# Replacements in an antibody Fv directed at Protein ApaG

The target is Protein ApaG from Gammaproteobacteria.

Target sequence: MNIEDSIEVSVNTEYLAEQSIPEEDRFVFAYHIRIHNSGDNGATLRSRHWFIADGNADVQEVQGEGVVGEQPTIEPGETYRYSSGSVLRTKVGSMRGYYVMQADDGTLFHATIPVFTLSAPNALN

Starting Fv, numbered sequentially along each chain: VH: QVQLQESGPGLVKPSQTLSLTCSFSGFSLSTNILGSGWIRQPSGKGLEWLAHIDSDDYPLYNPSLKSRLTISKDTSKNQVSLKITSVTAADTAVYFCAHRSLDVIVFHYWGQGTLVTVSS VL: DIQMTQSTSSLSASVGDRVTITCRASQSISYFLNWYQQKPGKAVKLLIYYASLLLSGVPSRFSGSGSGTDYTLTISSLQQEDFATYFCQQSYSSTFTFGQGTKLEIK

Predicted structure:
């Protein structure tokens, strides 16, 4: 098993209608992330790298240190949870990317963030 | 490390415009993201959100005060500013700036606050 | 506006006590409820967001729970440094309203 496979990322999303302003092309979404360490060693989340596609297929890349102002260490068998948000100019879009993780021995590796959809209600035409 | 510092006049006369500035260090407004805004607290009272401005420069205002508020961002100075017109004694408060490191969800970083007194 | 109500404005407790502070929203806010701590002369500190998520560096004696309109902040064993005013705040809508605050005092 690759060390990269030991960090499992899952995401749930939510459209925030009360923060969205459709007449101004402002669509706000929350995403709720679970990061589970099924490996034998601790892993520290150092940075995030996002690829955000809107409904026009325009892609934005976002990078930053940590998540939510933190660089958590996720111990074997632990699950780290956080929530954050994204603003799109379209009713639908997607996000994908990876976290840069650091193992206890200092080794850096990527934890893949599987693609997930951001969709406002009734966005399908 | 992210730090926020409020700057304001201390004393403002009724009917004048109150101007506040928040300066950021350890973080650049030009490279990110996230909203910055203003919350106030009258003496012995609760917190009241006033306004914030996001990385897309879209301002959001407390609806009860919207007609008197203007928020702006100056990325070259790494500053966010708030103006409140036609002030009264009810506008006497400690004014905090805050930054939303979680995009649209929470105010994660706060300044120490600056007292503004509205008095003749 | 979504109104946030903290029905208790002041609460007296002793070190070691279990303390619960409540917050009610005027409509369902789907866990978009945050808790802040304010001590005199200090910056306001975010403790909990999304109802139950603790920030790193916040002591584990703090926990949040609730759903719909009713949310609580619990301190499982009150410490001397926990004297402060605690505010809830909804981030469900763009108005970001705060509760009135609950001041926690030593008996």
């Amino acid at each position: 098993m690759n060390i990269e496979d030991s960090i499992e990322v899952s995401v749930n999303t939510e459209y925030l209608a009360e923060q969205s302003i459709p007449e101004e092309d402002r669509f706000v979404f929350a995403y709720h992330i679970r990061i589970h360490n099924s490996g034998d060693n601790g892993a520290t989340l150092r940075s995030r790298h996002w690829f955000i596609a809107d409904g026009n297929a325009d892609v934005q890349e976002v990078q930053g240190e940590g998540v939510v102002g933190e660089q958590p260490t996720i111990e074997p068998g632990e699950t780290y949870r956080y929530s954050s948000g994204s603003v799109l100019r379209t009713k639908v879009g997607s996000m994908r990317g990876y976290y840069v993780m650091q193992a206890d021995d200092g080794t850096l590796f990527h934890a893949t963030i599987p693609v997930f959809t951001l969709s406002a209600p009734n966005a399908l035409n | 490390q992210v730090q926020l510092q409020e700057s304001g006049p201390g004393l403002v006369k009724p009917s004048q415009t109150l101007s506040l500035t928040c300066s950021f260090s350890g973080f650049s407004l030009s490279t990110n993201i996230l909203g910055s805004g203003w919350i106030r607290q009258p003496s012995g009272k609760g917190l009241e959100w006033l306004a914030h401005i996001d990385s897309d420069d879209y301002p959001l205002y407390n609806p009860s005060l919207k007609s008197r508020l203007t928020i702006s961002k100056d990325t070259s100075k790494n500053q966010v500013s708030l103006k409140i017109t036609s002030v009264t004694a009810a506008d006497t408060a400690v004014y905090f700036c805050a930054h939303r490191s979680l995009d649209v969800i929470v105010f994660h970083y706060w300044g120490q606050g600056t007292l503004v007194t509205v008095s003749s | 506006d979504i109104q946030m109500t903290q029905s208790t404005s002041s609460l007296s407790a002793s070190v070691g006590d279990r303390v619960t502070i409540t917050c009610r929203a005027s409509q369902s806010i789907s866990y978009f409820l945050n808790w802040y701590q304010q001590k005199p002369g200090k910056a306001v500190k975010l403790l909990i967001y999304y109802a139950s998520l603790l920030l790193s560096g916040v002591p584990s004696r703090f926990s949040g729970s609730g759903s719909g309109t009713d949310y609580t902040l619990t301190i499982s064993s009150l410490q001397q440094e926990d004297f402060a005013t605690y505010f809830c705040q909804q981030s469900y809508s763009s108005t970001f309203t705060f509760g009135q605050g609950t001041k926690l005092e030593i008996k």

All structures and binding effects are predicted in silico, not measured.

## Light-chain F32Y

The light-chain F32Y mutant is predicted to bind the target more avidly than its parent, the starting Fv. In CDR-L1, F32 rests against target E14, L16, A30 and H32. Tyrosine keeps this packing and adds hydrogen bonds to target E14 and H32, so its hydroxyl appears to suit the polar side of the patch. This mutant becomes the parent.

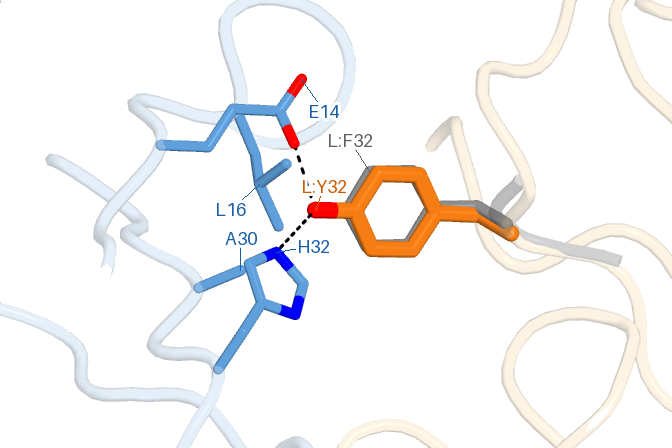
Light-chain F32Y, with the old side chain gray, the new one orange, and target E14, L16, A30 and H32 blue. Dashes in these pictures mark polar contacts in a single prediction; some don't hold up in repeat predictions, and the text doesn't count them.

## Light-chain Y92Q

The light-chain Y92Q mutant is expected to show much weaker binding than the parent. The CDR-L3 tyrosine lies against target E18, whereas glutamine only grazes E18 and Q19. Among other shifts, light-chain Q27 gains a hydrogen bond to target E18, but heavy-chain D56 loses its salt bridge to target R26. A flexible amide probably cannot replace the ring's broad packing surface.

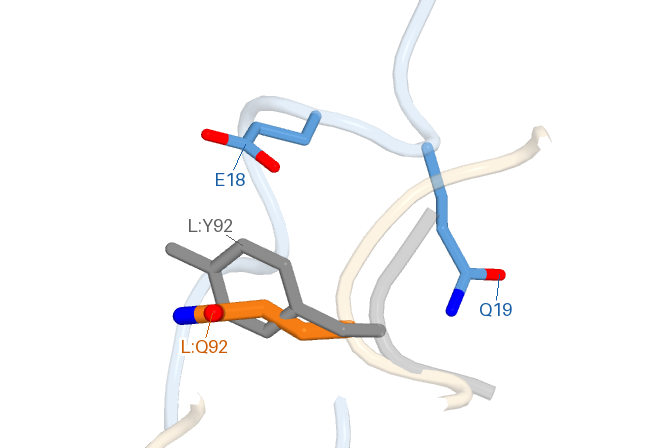
Light-chain Y92Q with target E18 and Q19.

## Light-chain Y32G

Light-chain Y32G registers as a large regression from the parent in predicted binding. Glycine removes the ring that covers target E14, L16, A30 and H32, along with its hydrogen-bonding hydroxyl, and may also loosen CDR-L1. The mutant cannot be placed reliably on the target, so this explanation rests on the parent's contacts.

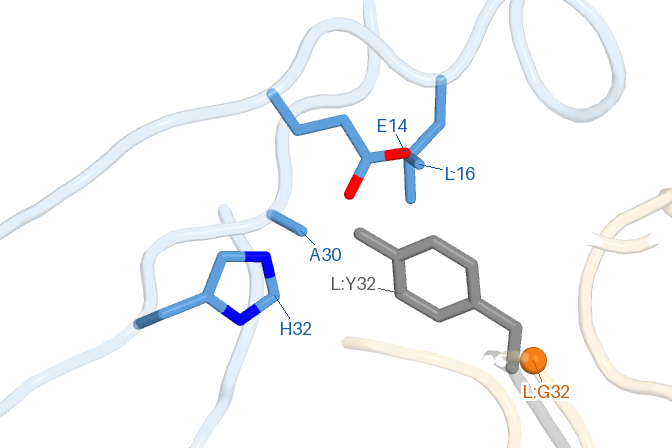
Light-chain Y32G with target E14, L16, A30 and H32.

## Light-chain Y32L/Y92F

The sequence containing light-chain Y32L/Y92F is computed to bind far more loosely than the parent. Leucine cannot reproduce the tyrosine's hydrogen bonds to target E14 and H32, while phenylalanine retains a ring of the kind that meets target E18. The leucine is the more drastic replacement, but neither is tested alone, and the modelled complex is too uncertain to separate their effects.

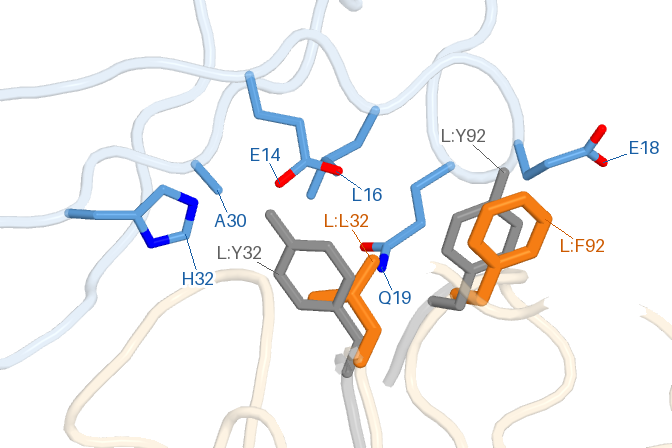
Light-chain Y32L/Y92F with target E14, L16, E18, Q19, A30 and H32.

## Light-chain L55H

The predicted outcome of light-chain L55H is a loss of binding relative to the parent. The CDR-L2 leucine sits against target E70, while histidine merely brushes target V68. Neighbouring light-chain S56 loses its backbone hydrogen bond to E70, and heavy-chain H108 and light-chain Y49 lose their packing against target G69 and S83, respectively. Leucine's nonpolar shape may help seat this whole region.

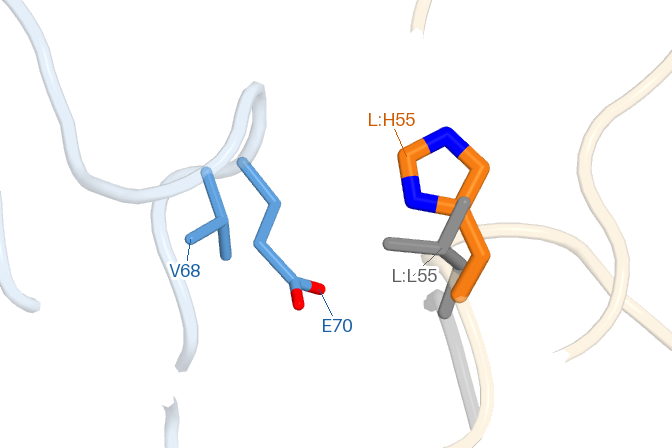
Light-chain L55H with target V68 and E70.

## Heavy-chain Y109R

In modelled binding, the heavy-chain Y109R mutant is essentially unchanged from the parent. The CDR-H3 tyrosine hardly reaches target G69, and arginine finds no lasting partner. Changes elsewhere may offset one another: heavy-chain D103 gains a salt bridge to target R48, for example, while light-chain Y50 loses its hydrogen bond to target H32 and heavy-chain R100 nears the like-charged target R26. The parent is retained.

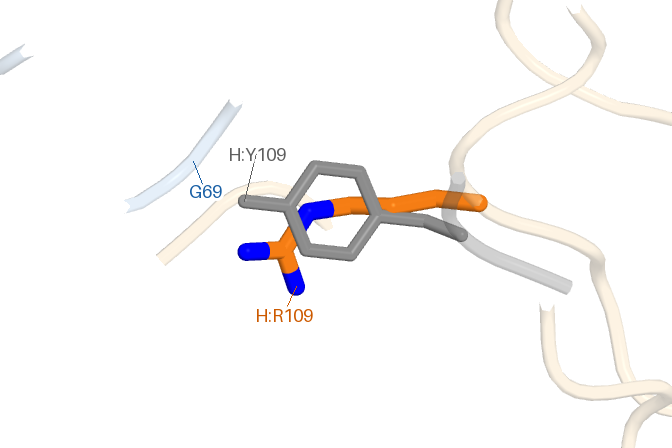
Heavy-chain Y109R with target G69.

## Heavy-chain N32D/Y58D

The heavy-chain N32D/Y58D mutant is predicted to bind much less avidly than the parent. N32 in CDR-H1 has no stable target contact, but Y58 in CDR-H2 lies across target I21, E24 and R26. Aspartate there removes the ring and could repel E24. This remains an inference, because the replacements come together and yield no dependable structure of the complex.

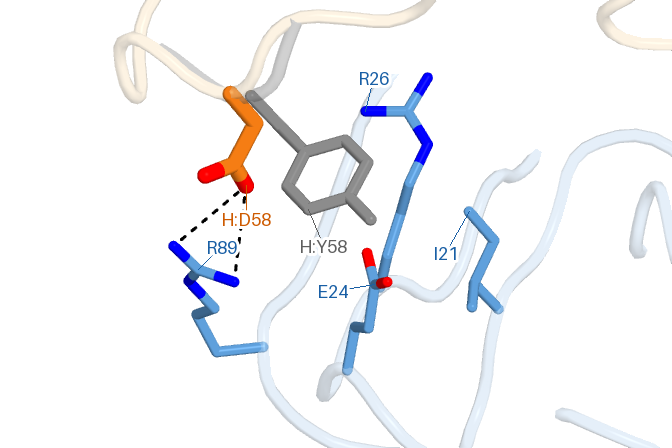
Heavy-chain Y58D with target I21, E24, R26 and R89.

## Heavy-chain S55I

The heavy-chain S55I mutant is expected to show binding on par with the parent. The CDR-H2 serine only skims target V87, and isoleucine makes no persistent contact. The added hydrophobic surface apparently finds nothing to cover, and the replacement is not kept.

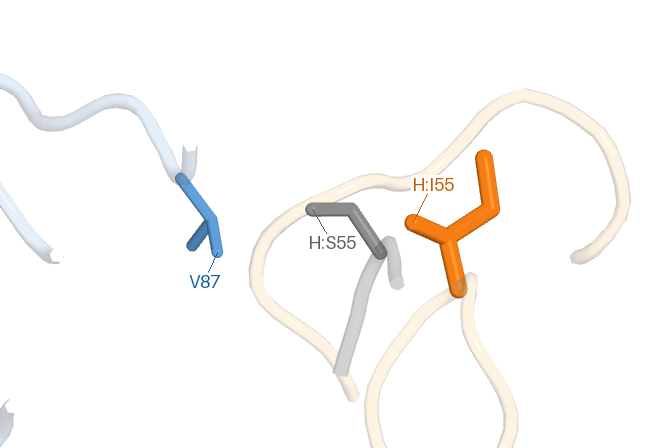
Heavy-chain S55I with target V87.

## Light-chain S91F

Light-chain S91F represents a regression from the parent in computed binding. This CDR-L3 position hydrogen-bonds to target Q19 through its backbone with either side chain, and the ring adds no packing. Heavy-chain R100 approaches target R26, but the same pairing of positive charges accompanies heavy-chain Y109R without a net penalty. The contacts therefore do not clearly explain the loss.

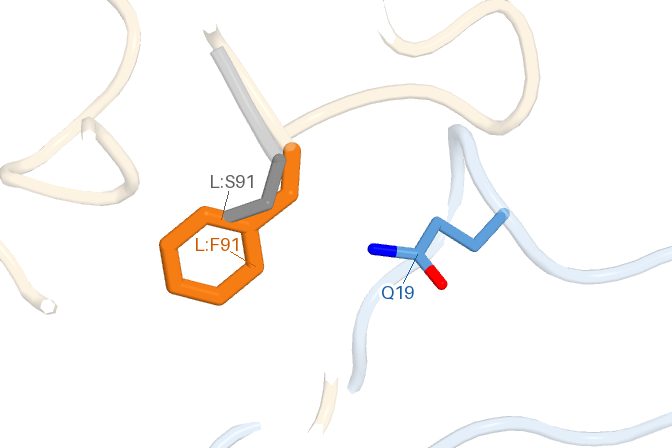
Light-chain S91F with target Q19.

## Heavy-chain L60F

The sequence containing heavy-chain L60F is predicted to bind more tightly than the parent. The CDR-H2 leucine scarcely reaches target I21 and R26, whereas phenylalanine packs against both. The larger ring plausibly fills a gap beside the isoleucine and the long arginine side chain, outweighing a lost contact between light-chain Y49 and target V68. This mutant becomes the parent.

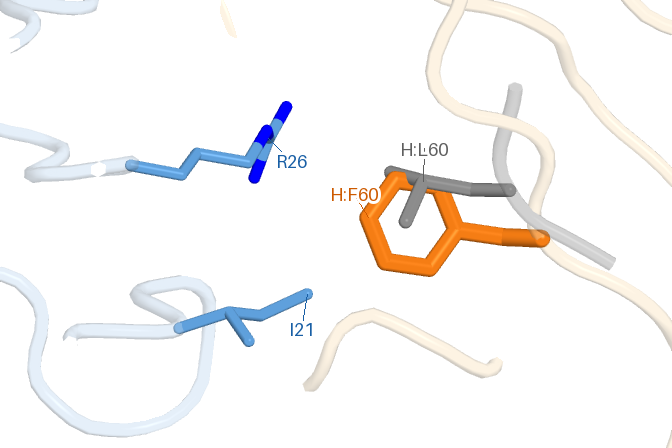
Heavy-chain L60F with target I21 and R26.

## Heavy-chain D56S/light-chain S56G

The computed outcome of heavy-chain D56S/light-chain S56G is a loss of binding relative to the parent. In CDR-H2, serine gives up the aspartate's salt bridge to target R26. In CDR-L2, glycine keeps only marginal contact with target E70, losing the packing and backbone hydrogen bond, perhaps through added flexibility. Heavy-chain H108 also loses a hydrogen bond to the target V68 backbone, and heavy-chain R100 nears target R26. Either replacement could account for the decline.

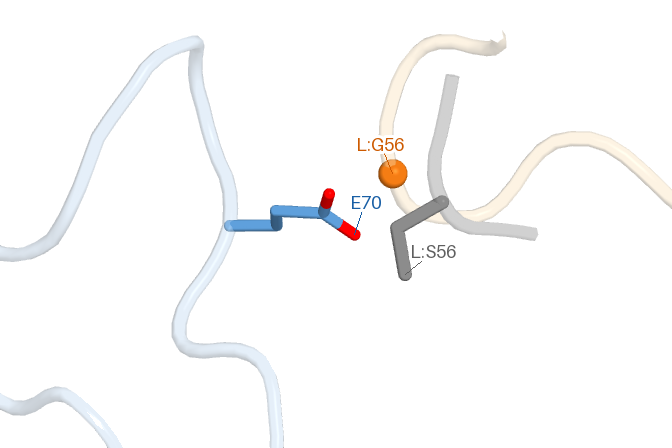
Light-chain S56G with target E70.

## Heavy-chain Y58K/light-chain S52D

In predicted binding, the heavy-chain Y58K/light-chain S52D mutant is improved over the parent. The CDR-H2 lysine trades tyrosine's packing against target I21 and E24 for a salt bridge to E24. In CDR-L2, where serine has no steady partner, aspartate forms a salt bridge to target R81. Charge complementarity likely underlies the gain, although the share of each replacement is unknown. Both are carried into the new parent.

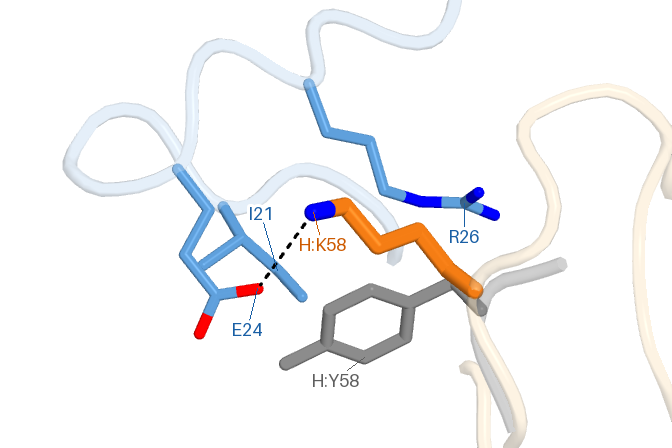
Heavy-chain Y58K with target I21, E24 and R26.

## Light-chain Y92S

The light-chain Y92S mutant is predicted to bind far less avidly than the parent. Serine exchanges the ring's packing against target E18 for faint contact with E18 and Q19. Light-chain Y50 gains contact with target S83, while heavy-chain I33 parts from target V62. As with glutamine, a polar side chain seems a poor substitute for this CDR-L3 ring.

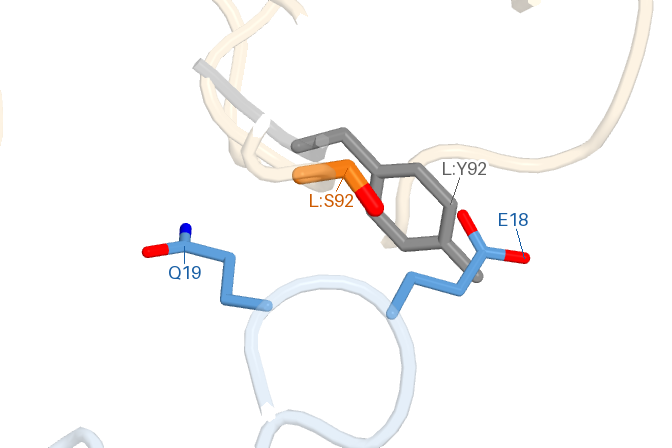
Light-chain Y92S with target E18 and Q19.

## Heavy-chain K58Y/H108M

The heavy-chain K58Y/H108M mutant is expected to show binding comparable to the parent's. The restored tyrosine gives up the salt bridge to target E24 and covers I21, E24 and R26. In CDR-H3, methionine leans on target V68 where histidine meets G69. Packing may compensate for the lost charge pair, but the replacements could also mask each other. The parent is retained.

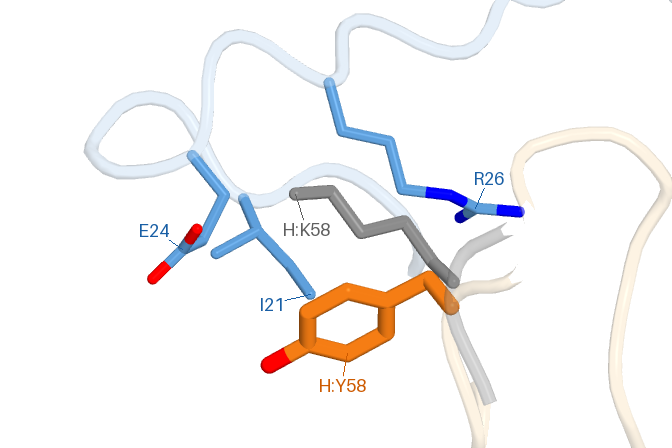
Heavy-chain K58Y with target I21, E24 and R26.

## Heavy-chain Y58K/L60F with light-chain F32Y/S52D

The best design combines these four replacements and is predicted to bind far better than the starting Fv, with a confidently modelled interface.

Final Fv: VH: QVQLQESGPGLVKPSQTLSLTCSFSGFSLSTNILGSGWIRQPSGKGLEWLAHIDSDDKPFYNPSLKSRLTISKDTSKNQVSLKITSVTAADTAVYFCAHRSLDVIVFHYWGQGTLVTVSS VL: DIQMTQSTSSLSASVGDRVTITCRASQSISYYLNWYQQKPGKAVKLLIYYADLLLSGVPSRFSGSGSGTDYTLTISSLQQEDFATYFCQQSYSSTFTFGQGTKLEIK

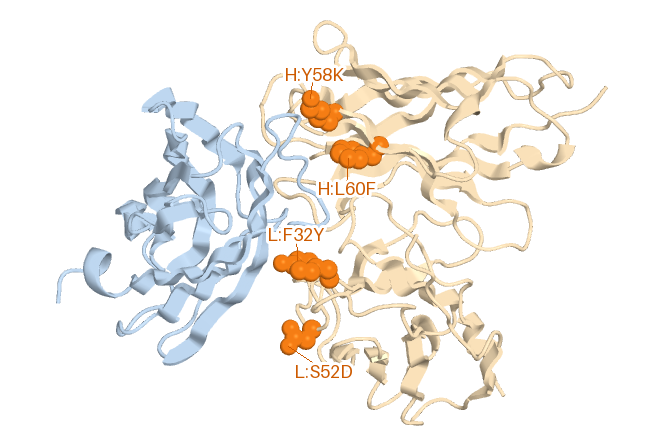
The final complex, with the target pale blue, the binder pale orange and the side chains that differ from the start as orange spheres.

The predictions favor aromatic side chains at three positions: light-chain Y32 for packing and hydrogen bonding around target E14 and L16, light-chain Y92 against target E18, and heavy-chain F60 against target I21 and R26. Each is supported by single replacements, as is light-chain L55 beside target E70.

They also favor complementary charges, though that evidence comes from paired replacements. Heavy-chain D56 joins D54 in engaging target R26, light-chain D52 meets target R81, and heavy-chain K58 meets target E24, where tyrosine also appears workable. Heavy-chain L102 to I105, never varied here, supply further packing around target V28, V68, S83 and S84.

Choices predicted to weaken binding include glycine at light-chain 32, glutamine or serine at light-chain 92, histidine at light-chain 55 and phenylalanine at light-chain 91. Leucine at light-chain 32, aspartate at heavy-chain 58 and shorter side chains at position 56 of either chain are suspect but not isolated. The replacements tried at the peripheral heavy-chain positions 55 and 109 offer no predicted benefit.